User: The target is a cyclophilin-like domain-containing protein from Pseudomonadota: MKILFSFADQSFTATMDDTPSSRDLWDMLPLDLTAQDFSTNEKIATLPRKLSEEGAGPFTNPQPGDLCTYTPWGNLALFHAPYSYSPDLIRLGRLDGGVDPLRVRGTYPLHVSRLP
The starting antibody Fv, numbered sequentially along each chain, is: VH: EVQLQESGPSLVKPSQTLSLTCSVTGDSVTRNDWSWIRKFPGNKLEYMGYIEYRGSTNYHPSLKSRISITRDTSKNQYYLQLNSVTTEDTATYYCASGLLEVWGAGTTVTVSS VL: DIVLTQSPATLSVTPGDSVSLSCRASQSVEDDLHWYQQKSHESPRLLIKYADELESGIPSRFSGSGSGTDFTLSINSVETEDFGMYFCQQTFNNSITFGGGTKLEIK

Here is the predicted structure of the unmutated complex.
């Protein structure tokens, strides 16, 4: 499963894990969200509802380029710098082409769609 | 309007633990990242570490073995503990929000026998 | 660690002078470089974020420039309230360090 993100003049893809949470996001697409900067290391975009937490558990090796959902707020979190594991994060997949698109600062409309 | 206020002892003996509190008003400690910074005699600033909105921490490598940053969401406070202090830990300690947009007034801590 | 070297260490000027303060990084920090002012007996205050973005409420006589490794804070026509310490800070890749500071003092 691959998904396509676009905001501002940026376009990039992510490869999704095969998990209930990732399939739940996939089934909601396409989405028009708002991407904004948060902290020093992420872009966030609020989802219209929280994703399934079925079968979610700890993950290892948090790295820049991870795509997660933060369950207390119900948002996508796209990390572009080092971050720490949290039990409130569920990793959904990874960006395919590195993190440079995420470093474009600002608040933008974010379009998220399936990539065949 | 976000406001931050440090509190704690002004004097700590060597080998003891320095404990400071930052009280936050105008924002929730769960809605931002929260930092501790200190200023040494001679006007040198050191970024000590922060607690993320998710509750995870990130510490300066030189302090990692003796620093702890925690928070209490019911009191809307976050805390600094610095173990095994020496006279070299004498500084003014600041709490600050986010990209250090808002700073507390600072509290001067002297480490002396 | 990314080392930030500020120069000069001290700058003595008369009010009305225009000045530039330098910050050099030991490796590229792109534009993740921020400037703070600390006046005597006050907390630090954010002036410039991301190399050149003026923080809300900061007088327009302050400006920032640069990218990569070389950064400059400029003060056009220094006012008496501008004397104090100036620090650069980098936040590149969640690494956070400060420069050693420049003292701006009255001549």
């Amino acid at each position: 499963m691959k998904i396509l993100f676009s905001f501002a003049d940026q376009s990039f893809t992510a490869t999704m894990d095969d998990t209930p949470s990732s399939r739940d996001l996939w089934d909601m697409l396409p989405l028009d969200l708002t991407a904004q900067d948060f902290s020093t290391n992420e872009k966030i975009a609020t989802l219209p509802r929280k994703l399934s937490e079925e079968g979610a558990g700890p993950f290892t090796n948090p790295q820049p380029g991870d795509l997660c959902t933060y369950t207390p707020w119900g948002n996508l979190a796209l990390f572009h710098a080092p971050y720490s594991y949290s039990p409130d994060l569920i990793r959904l997949g990874r960006l395919d082409g590195g993190v440079d698109p995420l470093r474009v600062r600002g608040t933008y409309p974010l379009h998220v769609s399936r990539l065949p | 309007e976000v406001q931050l206020q440090e509190s704690g002892p002004s004097l700590v003996k060597p080998s003891q633990t320095l404990s400071l509190t930052c009280s936050v008003t105008g924002d929730s400690v769960t809605r931002n990242d929260w930092s501790w910074i200190r200023k040494f005699p001679g006007n040198k600033l050191e970024y000590m570490g922060y607690i993320e909105y998710r509750g995870s921490t990130n510490y300066h490598p030189s302090l990692k073995s003796r620093i702890s940053i925690t928070r209490d969401t019911s009191k809307n406070q976050y805390y600094l503990q610095l173990n095994s202090v020496t006279t070299e830990d004498t500084a003014t300690y600041y709490c600050a929000s986010g990209l250090l947009e808002v700073w507390g007034a600072g509290t001067t801590v002297t480490v002396s026998s | 660690d990314i080392v930030l070297t500020q120069s000069p260490a001290t700058l003595s000027v008369t009010p009305g002078d225009s000045v530039s303060l330098s910050c050099r990084a030991s490796q590229s920090v792109e534009d993740d470089l921020h400037w703070y002012q600390q006046k005597s007996h006050e907390s630090p205050r954010l002036l410039i974020k991301y190399a050149d973005e003026l923080e809300s409420g900061i007088p327009s006589r302050f400006s920032g420039s640069g990218s990569g490794t070389d950064f400059t804070l400029s003060i056009n026509s220094v006012e008496t309230e501008d004397f104090g310490m100036y620090f650069c800070q980098q936040t590149f890749n969640n690494s956070i360090t400060f420069g050693g500071g420049t003292k701006l003092e009255i001549k």
All structures and binding changes here are computed predictions, not measurements.

What does light Glu30 to Leu do? The glutamate forms a salt bridge with target Arg103.

Advisor: It is predicted to boost binding, and this design becomes the parent. Leucine rests against target Arg103, probably favoring the arginine's hydrocarbon stem while light Asp32 still pairs with its charge.

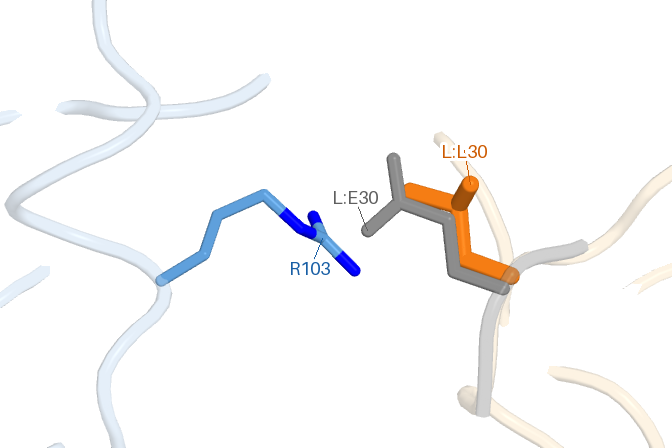
Light Glu30 to Leu beside target Arg103, with the old side chain gray, the new orange and the target blue. Dashes in these pictures mark polar contacts in a single prediction; the text follows the consensus of the predictions, so the two can differ.

User: What about light Asn94 to Gln with light Ile96 to Phe? The asparagine hydrogen-bonds to target Thr40 and the Pro82 backbone; the isoleucine has no stable contact.

Advisor: Predicted affinity increases, and both substitutions carry forward. Glutamine lies against target Pro82 and Tyr83 and hydrogen-bonds to Ser84, while phenylalanine meets Thr40. Heavy Asn58 also bonds to target Ser84, and light Asp31 pairs with target Arg103. Longer reach may help at either position.

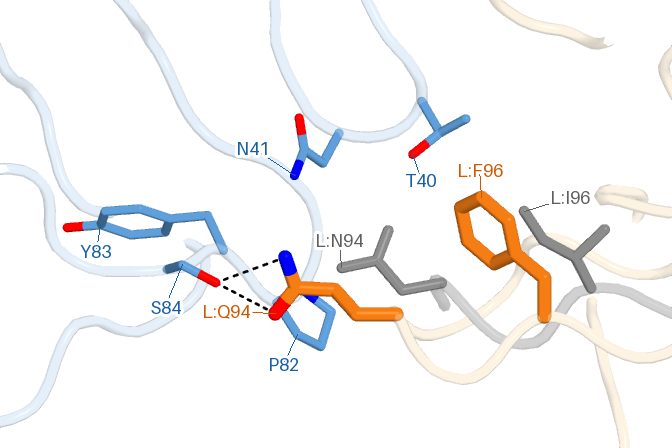
Light Asn94 to Gln and Ile96 to Phe, near target Thr40, Pro82, Tyr83 and Ser84.

User: And heavy Tyr53 to Phe with heavy Arg54 to His? Tyrosine touches target Phe38, Tyr70 and Trp73 and hydrogen-bonds to Glu42. Arginine salt-bridges that glutamate and touches target Tyr70, Phe79, Ser86 and Leu89.

Advisor: This is a poorer predicted binder, so the parent stays. Phenylalanine keeps the aromatic neighbors, and histidine meets target Tyr70, Ser84 and Ser86. Neither engages target Glu42, which likely explains the loss.

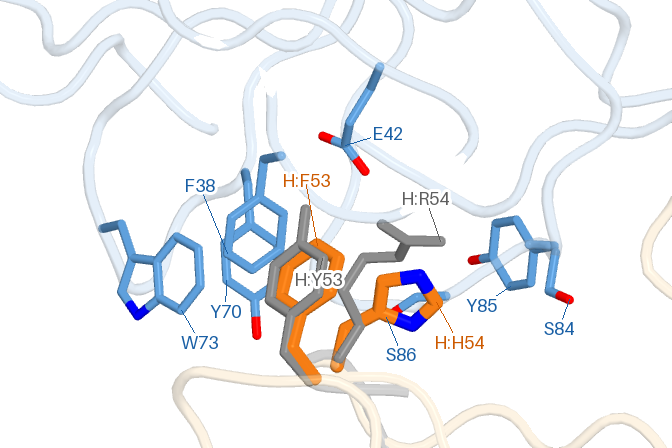
Heavy Tyr53 to Phe and Arg54 to His, around target Phe38, Glu42, Tyr70 and Trp73.

User: How about heavy Asp33 to Val with light Tyr50 to Trp? Aspartate hydrogen-bonds to target Ser39, and tyrosine lies against target Arg105.

Advisor: Predicted affinity decreases sharply. Valine touches target Ser39 but cannot hydrogen-bond through its side chain, and tryptophan contacts target Thr40 and Arg105. The lost bond or the added bulk could be responsible.

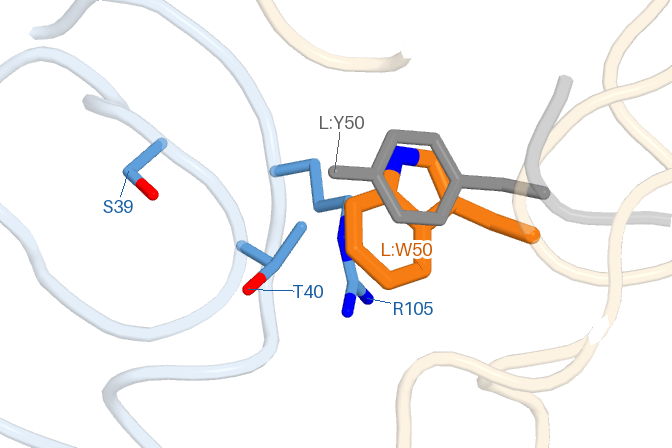
Light Tyr50 to Trp, with target Ser39, Thr40 and Arg105.

User: Light Thr91 touches target Thr40. What happens with light Thr91 to Asp?

Advisor: Predicted binding is essentially unchanged, and threonine stays. Aspartate still touches target Thr40. Nearby gains and losses seem to cancel: light Gln94, for instance, switches its hydrogen bond from target Ser84 to Thr40.

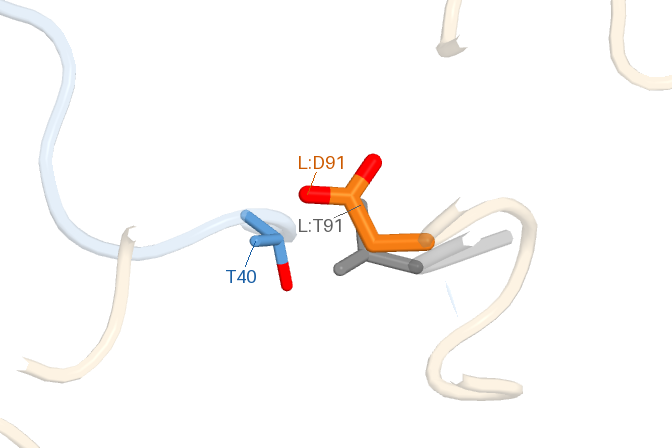
Light Thr91 to Asp beside target Thr40.

User: What of heavy Asp33 to Glu, heavy Tyr53 to Phe and light Asp32 to Glu? The originals bond to target Ser39, Glu42 and Arg103, respectively.

Advisor: Together they are predicted to diminish binding greatly. No reliable bound structure emerges, so contacts cannot explain why these conservative substitutions cost so much.

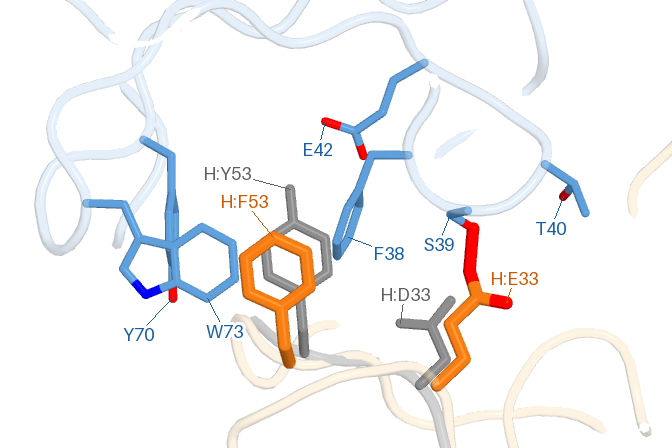
Heavy Asp33 to Glu and Tyr53 to Phe, near target Phe38, Ser39 and Glu42.

User: And heavy Asn58 to Tyr, light Thr91 to Ser and light Phe96 to Ile? Asparagine hydrogen-bonds to target Ser84; the other two touch target Thr40.

Advisor: The design is a far poorer predicted binder. Serine only grazes target Thr40, and neither tyrosine nor isoleucine holds a contact. Loosening two patches at once is the likely cause.

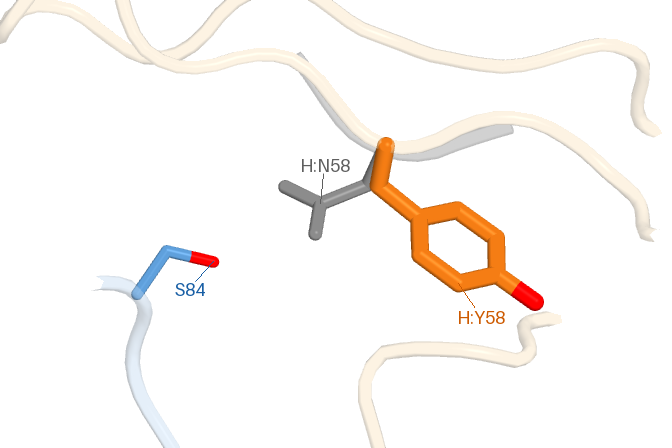
Heavy Asn58 to Tyr, with target Ser84.

User: What about light Gln94 to Asp alone? Glutamine contacts target Pro82, Tyr83 and Ser84.

Advisor: Predicted affinity decreases steeply. Aspartate finds no lasting partner, and heavy Asn58 and light Leu30 lose contacts too. The shorter, charged side chain probably cannot engage this target loop as glutamine does.

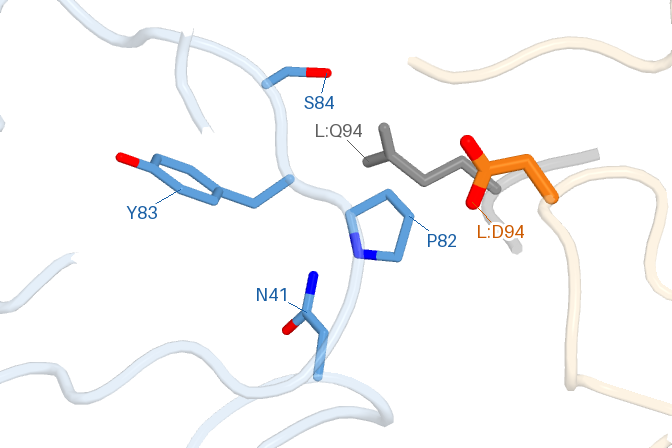
Light Gln94 to Asp, with target Pro82, Tyr83 and Ser84.

User: And light Phe96 to Leu? The ring sits against target Thr40.

Advisor: That is predicted to diminish binding. Leucine makes no consistent contact, although heavy Leu99 now meets target Thr40. A flat ring may fit here better than a branched chain.

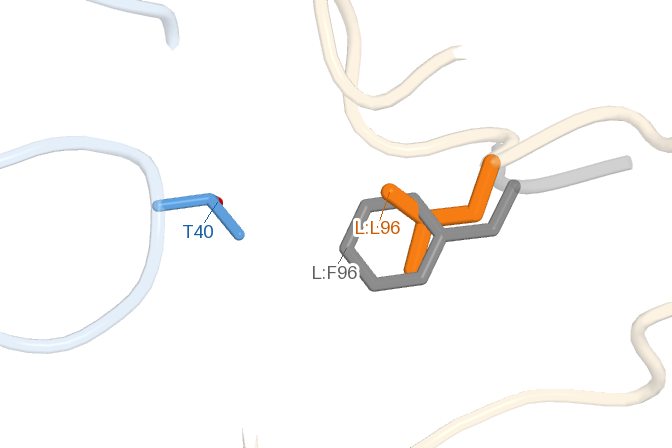
Light Phe96 to Leu, with target Thr40.

User: How do heavy Ser56 to Asn, heavy Leu99 to Ser and light Asp32 to His fare? The original serine hydrogen-bonds to the target Tyr85 backbone, leucine grazes target Thr40, and aspartate salt-bridges target Arg103.

Advisor: They make a much poorer predicted binder. Asparagine only brushes target Ser84 and Tyr85, and the other two hold no contact. Light Asp31 also loses target Arg103, so the missing salt bridges plausibly contribute.

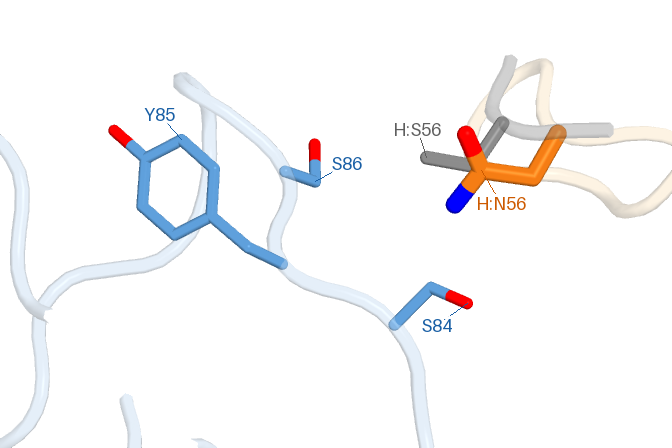
Heavy Ser56 to Asn, with target Ser84, Tyr85 and Ser86.

User: What about heavy Asp33 to Leu with heavy Ser56 to Trp? The originals hydrogen-bond to target Ser39 and the Tyr85 backbone.

Advisor: A large decrease in predicted affinity follows. Leucine hardly reaches target Ser39, tryptophan lies against target Tyr70, Ser86 and Leu89, and heavy Tyr53 loses target Glu42. The new packing apparently cannot repay the lost hydrogen bonds.

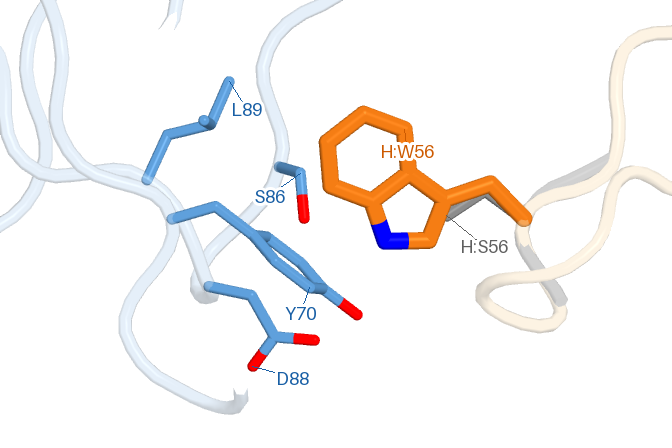
Heavy Ser56 to Trp near target Tyr70, Ser86 and Leu89, with the parent overlaid on the new pose.

User: And heavy Asp33 to Leu, light Leu30 to Asp and light Thr91 to Phe? Their current partners are target Ser39, Arg103 and Thr40, respectively.

Advisor: This combination is predicted to diminish binding severely. The antibody's placement is too uncertain to describe contacts or blame any one substitution.

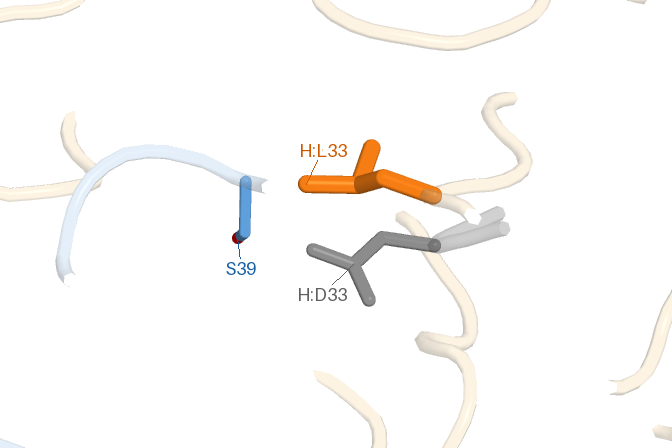
Heavy Asp33 to Leu, with target Ser39.

User: What of heavy Tyr53 to Trp with heavy Arg54 to Leu? Both originals engage target Glu42 and its aromatic neighbors.

Advisor: Predicted affinity decreases greatly. Tryptophan keeps tyrosine's contacts, including the hydrogen bond, while leucine touches target Tyr70, Ser86 and Leu89 without a salt bridge. The missing charge is a likely cause, though the larger ring may contribute.

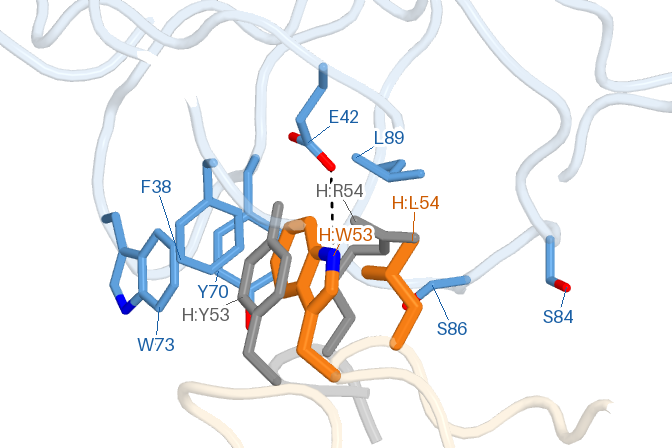
Heavy Tyr53 to Trp and Arg54 to Leu, around target Glu42, Tyr70, Trp73 and Leu89.

User: How about heavy Glu52 to Asn, heavy Glu101 to Asp and light Phe96 to His? The first grazes target Ser84, the second has no stable contact, and the third touches target Thr40.

Advisor: This is a better predicted binder and becomes the parent. Histidine only brushes target Thr40, and the other two hold no contact. However, heavy Arg54 leaves target Phe79 and gains hydrogen bonds to target Ser86 and the Ser84 backbone, while heavy Ser56 also bonds to target Ser86. The benefit may be indirect, and no single substitution can be credited.

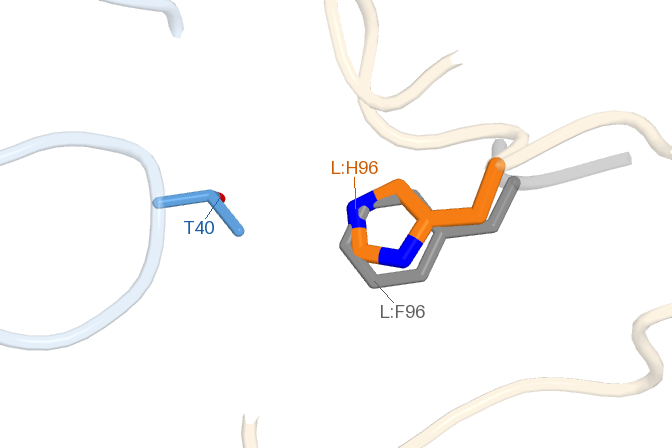
Light Phe96 to His, with target Thr40.

User: And heavy Thr30 to Met, heavy Ser56 to Tyr and light Gln94 to Ile? Threonine grazes target Trp73, serine bonds to target Tyr85 and Ser86, and glutamine contacts target Pro82 through Ser84.

Advisor: They are predicted to diminish binding sharply. Methionine still only grazes target Trp73, tyrosine rests on target Ser86 and Pro87, and isoleucine disengages. Losing hydrogen bonds along this target loop probably matters.

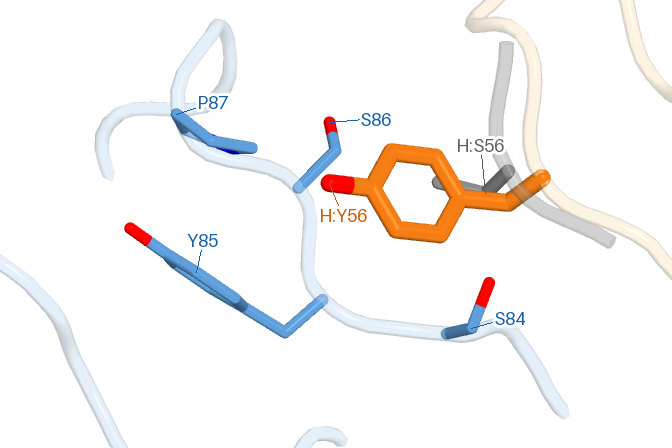
Heavy Ser56 to Tyr, with target Ser84 through Pro87.

User: What about heavy Tyr53 to Arg with heavy Leu99 to Ser? Tyrosine contacts target Phe38, Glu42, Tyr70 and Trp73; leucine now rests on target Thr40.

Advisor: The result is a far poorer predicted binder. The antibody shifts, arginine keeps only target Phe38, and serine holds no contact. A flexible, charged chain probably cannot replace a ring among these aromatics, though the lost leucine may also count.

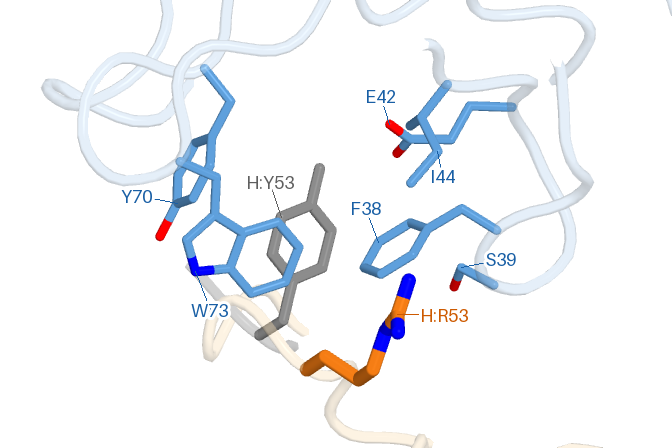
Heavy Tyr53 to Arg, with target Phe38, Glu42, Tyr70 and Trp73.

User: Which design is best overall, and what does this target want?

Advisor: The best carries heavy Glu52 to Asn and Glu101 to Asp, plus light Glu30 to Leu, Asn94 to Gln and Ile96 to His. It is a far better predicted binder than the start: VH: EVQLQESGPSLVKPSQTLSLTCSVTGDSVTRNDWSWIRKFPGNKLEYMGYINYRGSTNYHPSLKSRISITRDTSKNQYYLQLNSVTTEDTATYYCASGLLDVWGAGTTVTVSS VL: DIVLTQSPATLSVTPGDSVSLSCRASQSVLDDLHWYQQKSHESPRLLIKYADELESGIPSRFSGSGSGTDFTLSINSVETEDFGMYFCQQTFNQSHTFGGGTKLEIK

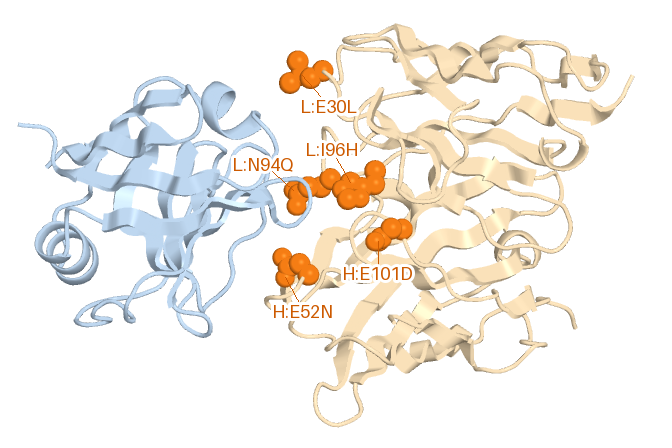
The final complex, target pale blue and binder pale orange, with side chains that differ from the start as orange spheres.

On the heavy chain, the predictions favor a hydrogen-bonding aromatic at 53 and arginine at 54, both engaging target Glu42 and its aromatic surroundings. They also favor aspartate at 33 for target Ser39, and a small hydroxyl at 56 for target Tyr85 and Ser86. These preferences are inferred from combined substitutions.

On the light chain, single substitutions support leucine at 30 against target Arg103, glutamine at 94 along target Pro82 through Ser84, and a ring over a branched chain at 96. Light Asp31, Asp32 and Glu53 supply acidic partners for target Arg103 and Arg105.

The predictions disfavor aspartate at light 94, combinations that strip partners from target Glu42 or Arg103, and those that trade the hydrogen bonds at heavy 33 or 56 for hydrophobic bulk.